Q: What is the target?

A: A pentatricopeptide repeat-containing protein from Solanum, possibly just one domain of it. The site is mostly helical, with hydrophobic side chains alongside polar and charged ones.

Q: Here is the target sequence: MEKRISRKARTAYASLISLHTNLQNKDEVFRIWKEMKSIFRKVNDIEYSCIISSLLKQGEFGEAMNLYSEWEAVSVTKDTRIANLILAAYIKPK

And the starting design, a 78-residue minibinder: NPPPLEEEIEKLIEEIKKIVEEIKKEADSEELRMMVRMISRSVKNAAKQKGDPKKKAKQLKQLLKNAKKFKKKIKKAQ

Here is the predicted structure of the unmutated complex.
């Protein structure tokens, strides 16, 4: 149980990451992600997809790959969704 | 008639593995080698994954499509 934040939900954190991604506030996105990790004992595939998508939209490919490795180490499903997300971002023309 | 789903999945896996072997030869930076490793591990994990074969096939079709595009992109850069 998340003792420090009584009413926050995983979807609220995902929404905040999306909001600050659209505002191009990279530092705030990282702050929200770190807070989320400190509060929840387990971060799900959806939350990893959210932060990785944010980092890719902001051009932070190296950080996205670091988080991919973190997700792969803890993921039970290990489905290809996040890999496809990263590939799609990489192959887009710039 | 479309092939049985399990046969289609095996063909998708084999095709992705072939692309991985081809692009290994072209990956001349750490960034590209990381991408190749990600694709290789993803197809290996999908081959071991138990679950809905329709979802697996859909995911593998997308992975194959992206792997083909990735191969084309790194070949053009040369």
């Amino acid at each position: 149980m998340e003792k420090r934040i009584s009413r926050k939900a995983r979807t609220a954190y995902a929404s905040l990451i999306s909001l600050h991604t659209n505002l191009q506030n990279k530092d705030e996105v990282f702050r929200i992600w770190k807070e989320m990790k400190s509060i929840f004992r387990k971060v799900n595939d959806i939350e990893y997809s959210c932060i990785i998508s944010s980092l890719l939209k902001q051009g932070e490919f190296g950080e996205a790959m670091n988080l991919y490795s973190e997700w792969e180490a803890v993921s039970v499903t290990k489905d290809t969704r996040i890999a496809n997300l990263i590939l799609a971002a990489y192959i887009k023309p710039k | 008639n479309p092939p049985p789903l399990e046969e289609e999945i095996e063909k998708l896996i084999e095709e992705i593995k072939k692309i991985v072997e081809e692009i290994k030869k072209e990956a001349d930076s750490e960034e590209l080698r990381m991408m190749v490793r990600m694709i290789s591990r993803s197809v290996k994990n999908a081959a071991k994954q138990k679950g809905d074969p329709k979802k697996k096939a859909k995911q593998l079709k997308q992975l194959l499509k992206n792997a083909k595009k990735f191969k084309k992109k790194i070949k053009k850069a040369q």

How are swaps in the binder judged?

A: Each design is compared with the incumbent, the best so far. All structures and outcomes are computed, not measured.

Q: How does Met38Val with Leu63Gly fare against the start?

A: Far worse, by prediction. Met38, on binder helix 2, lies against target Met65, Tyr68, Ala83, Ile86 and Leu87. Leu63, on helix 3, touches target Asn84 and makes a backbone hydrogen bond with it. After the swaps, the binder cannot be placed reliably. Smaller side chains probably remove packing, though neither swap can be blamed alone.

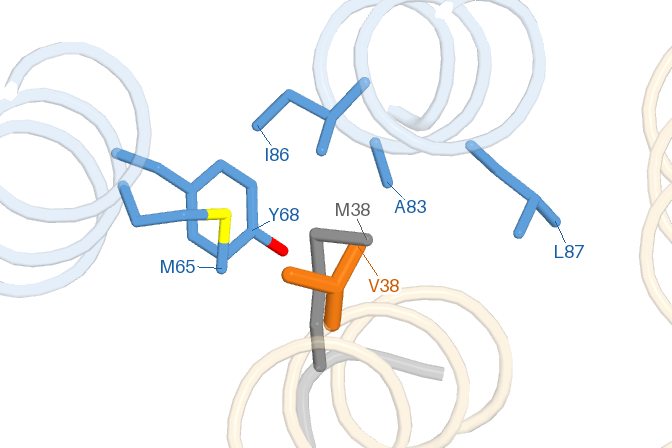
Met38Val near target Met65, Tyr68, Ile86 and Leu87, with the old side chain gray, the new orange and target residues blue. Only one of the repeated predictions is pictured each time, with dashes for its possible hydrogen bonds; the text counts only contacts that most of the models share.

Q: Imagine only Asn45Arg. How would affinity compare?

A: Predicted affinity is comparable. On helix 2, asparagine touches target Lys78, and arginine also reaches Trp71 and Glu72. The extra reach brings no evident benefit, so the start remains the incumbent.

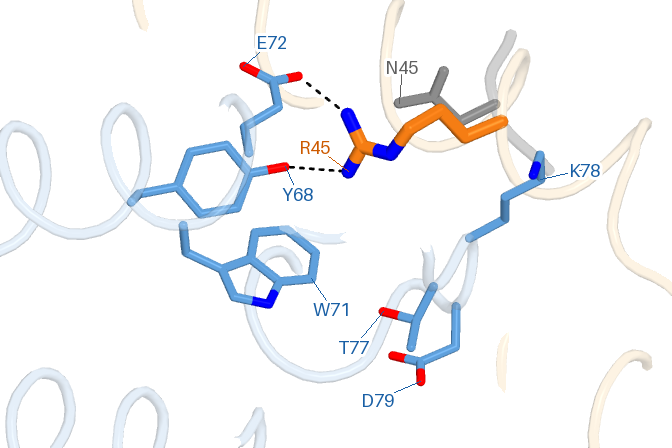
Asn45Arg with target Trp71, Glu72 and Lys78.

Q: Consider Ile39Trp. Does it raise, lower or preserve binding?

A: It sharply lowers predicted binding. Either helix 2 side chain meets target Leu87, but binder Met38 loses that leucine and binder Asn66 loses its hydrogen bond to target Asn84. A new bond from binder Asn45 to target Glu72 doesn't compensate. The bulky ring may disturb the fit.

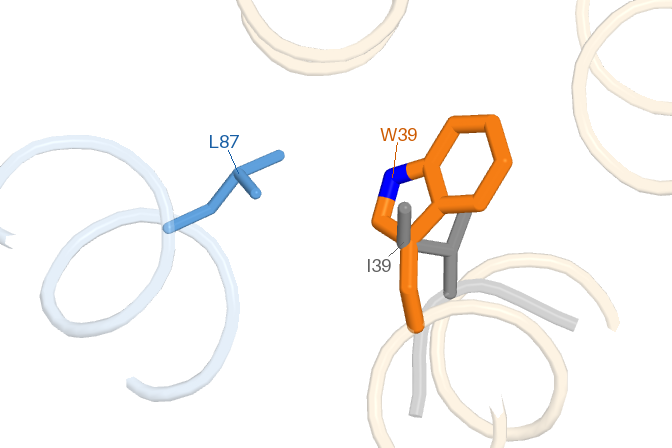
Ile39Trp with target Leu87.

Q: Is Met38Phe with Ile39Arg a gain or a loss?

A: A large predicted loss. Both positions keep their partners, but binder Met35 loses target Ile86 and Leu87, and binder Glu31 loses target Phe61, despite new hydrogen bonds elsewhere. A rigid ring, a charge beside target Leu87, or both may upset the hydrophobic packing.

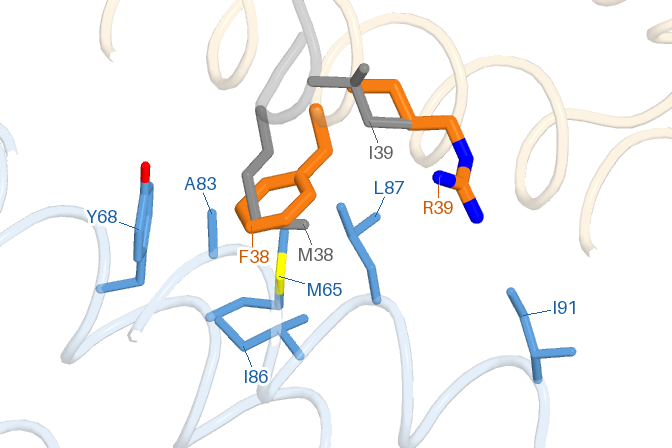
Met38Phe and Ile39Arg with target Met65, Tyr68, Ile86 and Leu87.

Q: Is Met35Glu with Lys73Ser likely to make the binder stickier?

A: No, it is predicted to be far less sticky. Met35, on helix 2, nestles among target Phe61, Ile86, Leu87 and Tyr90. Glutamate keeps only Tyr90, adding a salt bridge to target Lys92. On helix 3, Lys73 touches target Tyr90 and Ile91 and bonds to the Tyr90 backbone, whereas serine merely grazes Tyr90. Either loss of packing could be responsible.

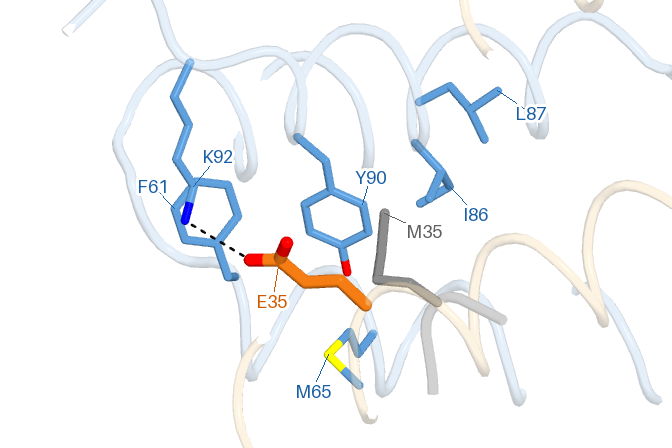
Met35Glu with target Phe61, Ile86, Leu87, Tyr90 and Lys92.

Q: How does Arg41Lys fare?

A: About equally in the predictions. The helix 2 arginine forms a salt bridge with target Glu72, which lysine hardly reaches. Perhaps a nearby positive charge suffices.

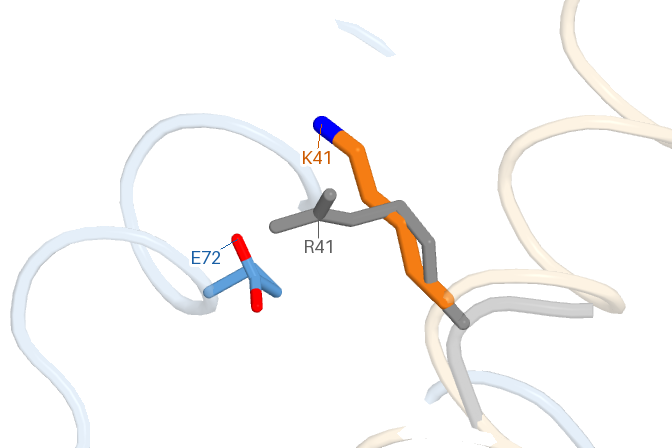
Arg41Lys with target Glu72.

Q: Suppose the only difference is Leu32Ala. What happens to affinity?

A: Computed affinity is roughly unchanged. This helix 2 position loses its contact with target Tyr90, and binder Glu31 loses its hydrogen bond there. Both interactions seem dispensable.

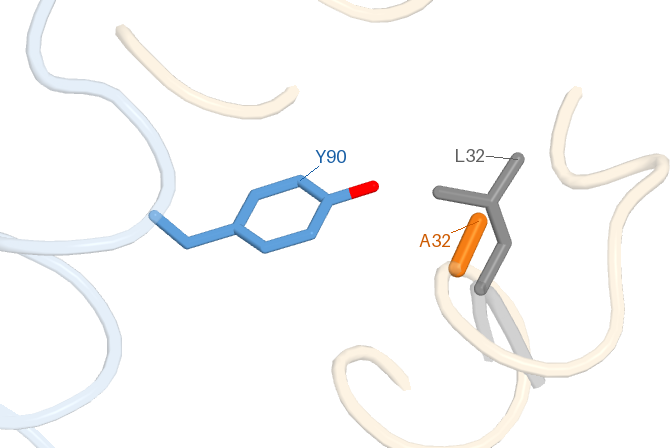
Leu32Ala with target Tyr90.

Q: Does Lys73Arg raise, lower or preserve binding?

A: It preserves predicted binding. Lysine's packing and its bond to the target Tyr90 backbone give way to a bond to the target Ile91 backbone, apparently an even trade. The start is still the incumbent.

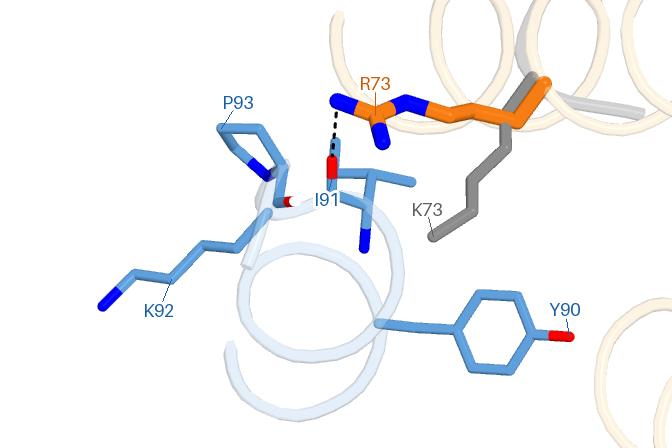
Lys73Arg with target Tyr90 and Ile91.

Q: Is Met34Arg with Ala46Val a gain or a loss?

A: A predicted gain, and both helix 2 swaps enter the incumbent. Arginine keeps methionine's contact with target Met65 and adds hydrogen bonds to that residue's backbone and to target Asn66. Position 46 only brushes target Thr80, before and after. Binder Gln59 now touches and bonds to Thr80, while binder Glu31 and Met35 lose target Phe61, and Glu31 its bond to target Tyr90. The new bonds plausibly help, but neither swap is tested alone.

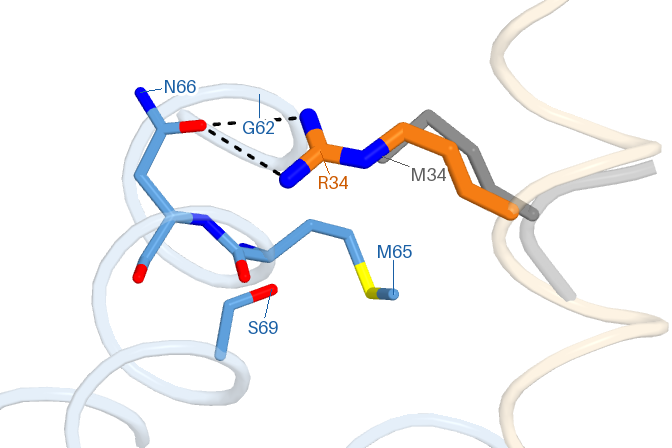
Met34Arg with target Met65 and Asn66.

Q: Is Ser42Pro likely to make that incumbent stickier?

A: No, less sticky by prediction. Serine lightly touches target Tyr68, Thr80 and Ala83. Proline settles against Thr80, but binder Leu32, Met38 and Arg41 lose packing with target Tyr90, Leu87 and Glu72, respectively. Lacking a backbone amide hydrogen, proline probably distorts helix 2.

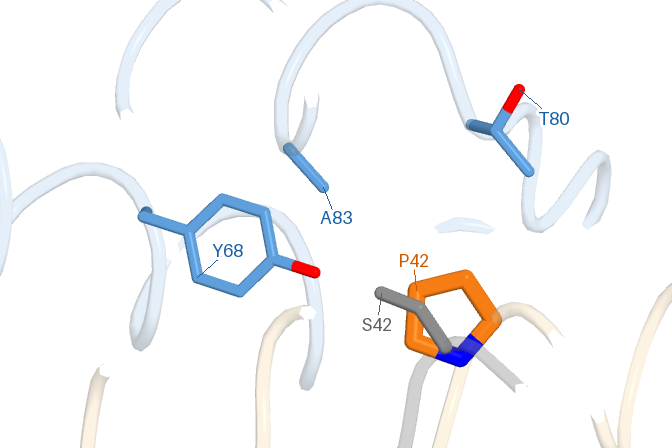
Ser42Pro with target Tyr68, Thr80 and Ala83.

Q: How does Lys24Ala fare?

A: About equally, as modelled. Neither side chain at this helix 1 position makes lasting contact with the target, which may explain the tolerance, although some contacts shift elsewhere.

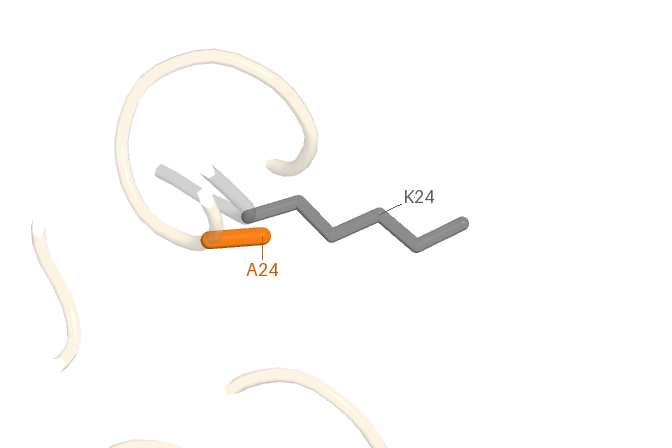
Lys24Ala, with no target residue near enough to draw.

Q: Imagine the incumbent with just Arg34Tyr. How does affinity compare?

A: Predicted affinity is lower. Tyrosine retains the packing and backbone bond with target Met65 but loses the bond to Asn66. Binder Glu31 and Met35 regain target Phe61 without rescuing it, suggesting that arginine's polar tip matters.

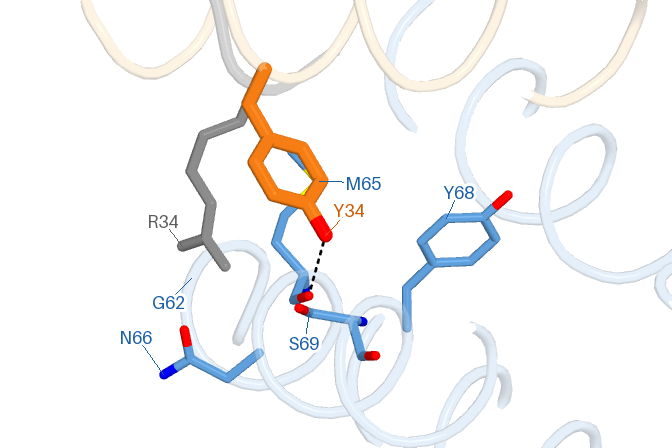
Arg34Tyr with target Met65 and Asn66.

Q: Consider Phe70Met. What does it do to binding?

A: It is expected to preserve it. On helix 3, phenylalanine rests against target Leu87 and Tyr90, and methionine keeps only Tyr90. Binder Leu63 gains target Thr80, while binder Lys73 loses a bond to the target Ile91 backbone. Another sizeable hydrophobic residue seems adequate.

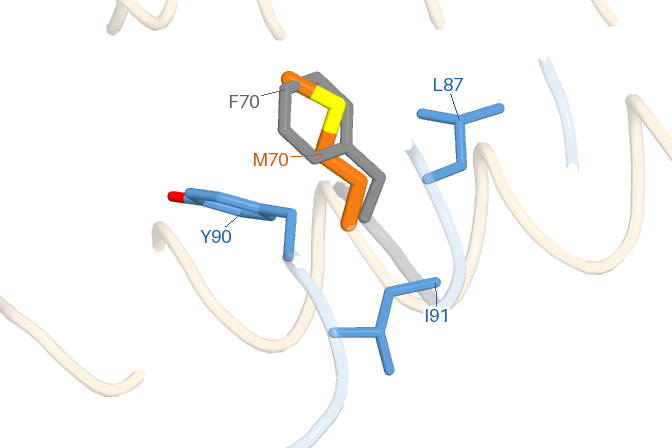
Phe70Met with target Leu87, Tyr90 and Ile91.

Q: Is Glu21Ser a gain or a loss?

A: A wash, by prediction. Neither glutamate nor serine engages the target from this spot on helix 1.

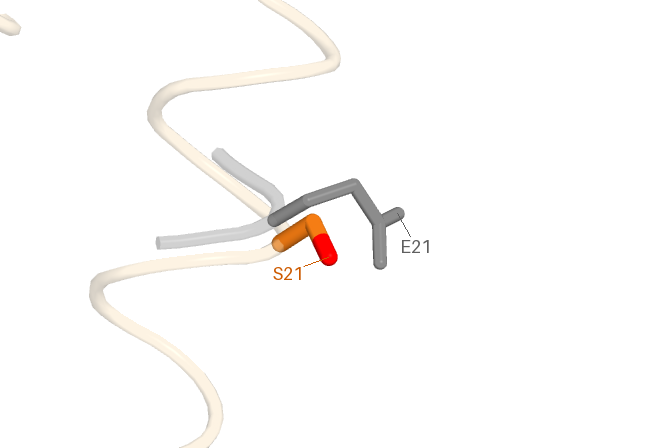
Glu21Ser, with no target residue near enough to draw.

Q: Would Glu31Asp make the binder stickier?

A: No, predicted binding is about the same. The helix 2 glutamate only skims target Tyr90 in this incumbent, so little seems lost when the shorter aspartate falls out of contact. Binder Gln59 picks up target Asp79.

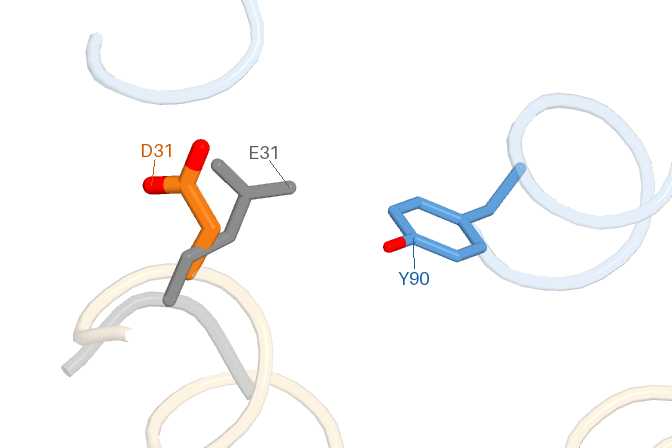
Glu31Asp with target Tyr90.

Q: How does Glu31Leu fare?

A: Better in the predictions, and it joins the incumbent. Leucine trades that faint Tyr90 contact for packing against target Phe61. Binder Gln59 loses a bond to target Thr80 and gains target Asp79. Since Asp79 is also gained with Glu31Asp, the hydrophobic contact is the likelier cause.

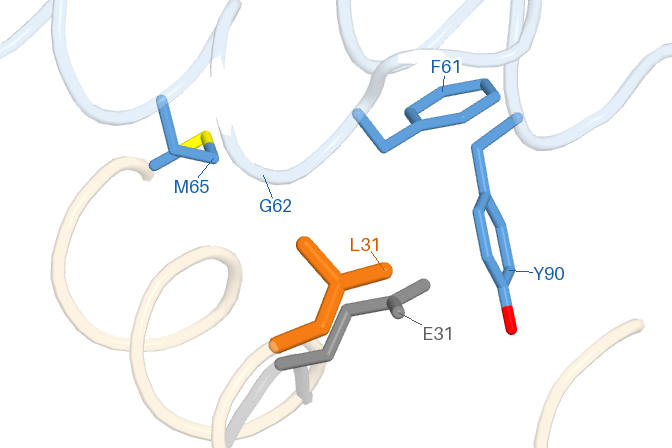
Glu31Leu with target Phe61, Met65 and Tyr90.

Q: Imagine adding Leu63Gln and Phe70Lys. How would affinity compare?

A: Predicted affinity is far lower. In the incumbent, Leu63 grazes target Thr80, Asn84 and Leu87, and Phe70 lies against target Leu87 and Tyr90. With both swaps, no dependable bound arrangement emerges. Polar replacements may weaken the interface or the binder's own fold, and their effects can't be separated.

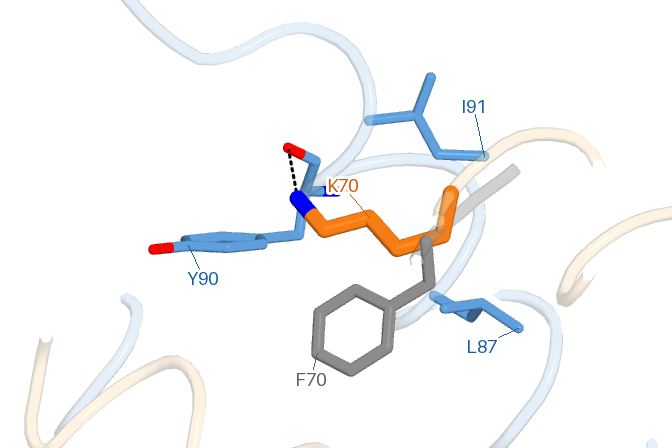
Phe70Lys with target Leu87, Tyr90 and Ile91.

Q: Which design is best overall?

A: The one carrying Glu31Leu, Met34Arg and Ala46Val. It is predicted to be far better than the start, with a confidently modelled interface.

Its sequence is: NPPPLEEEIEKLIEEIKKIVEEIKKEADSELLRRMVRMISRSVKNVAKQKGDPKKKAKQLKQLLKNAKKFKKKIKKAQ

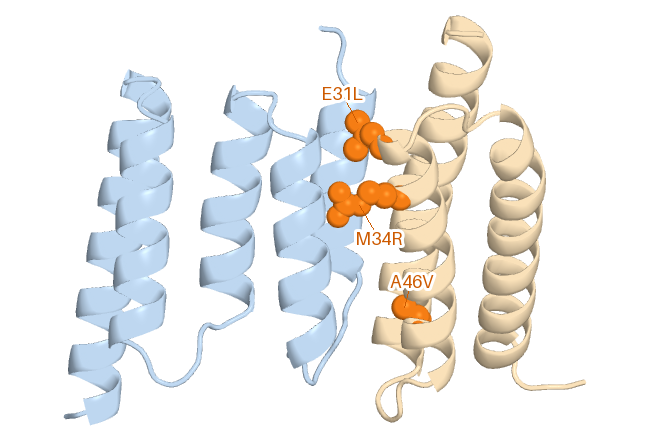
The final complex, target pale blue and binder pale orange, with Glu31Leu, Met34Arg and Ala46Val as orange spheres.

Q: What does this target want from a binder?

A: The predictions favor a hydrophobic face on helices 2 and 3. Binder Met35, Met38, Ile39 and Phe70 cover the target patch around Met65, Ile86, Leu87 and Tyr90, with methionine acceptable at 70, and leucine at 31 extends the cover to target Phe61.

Around that, they favor arginine at 34, in a design with valine at 46, bonding to target Met65 and Asn66. Binder Ser42, Gln59 and Asn66 supply further hydrogen bonds, and either lysine or arginine serves at 41 and 73. Binder positions 21, 24, 32 and 45 tolerate the swaps tried.

They disfavor tryptophan at 39, proline at 42, tyrosine in place of Arg34, and paired swaps that shrink the hydrophobic face or put charge into it.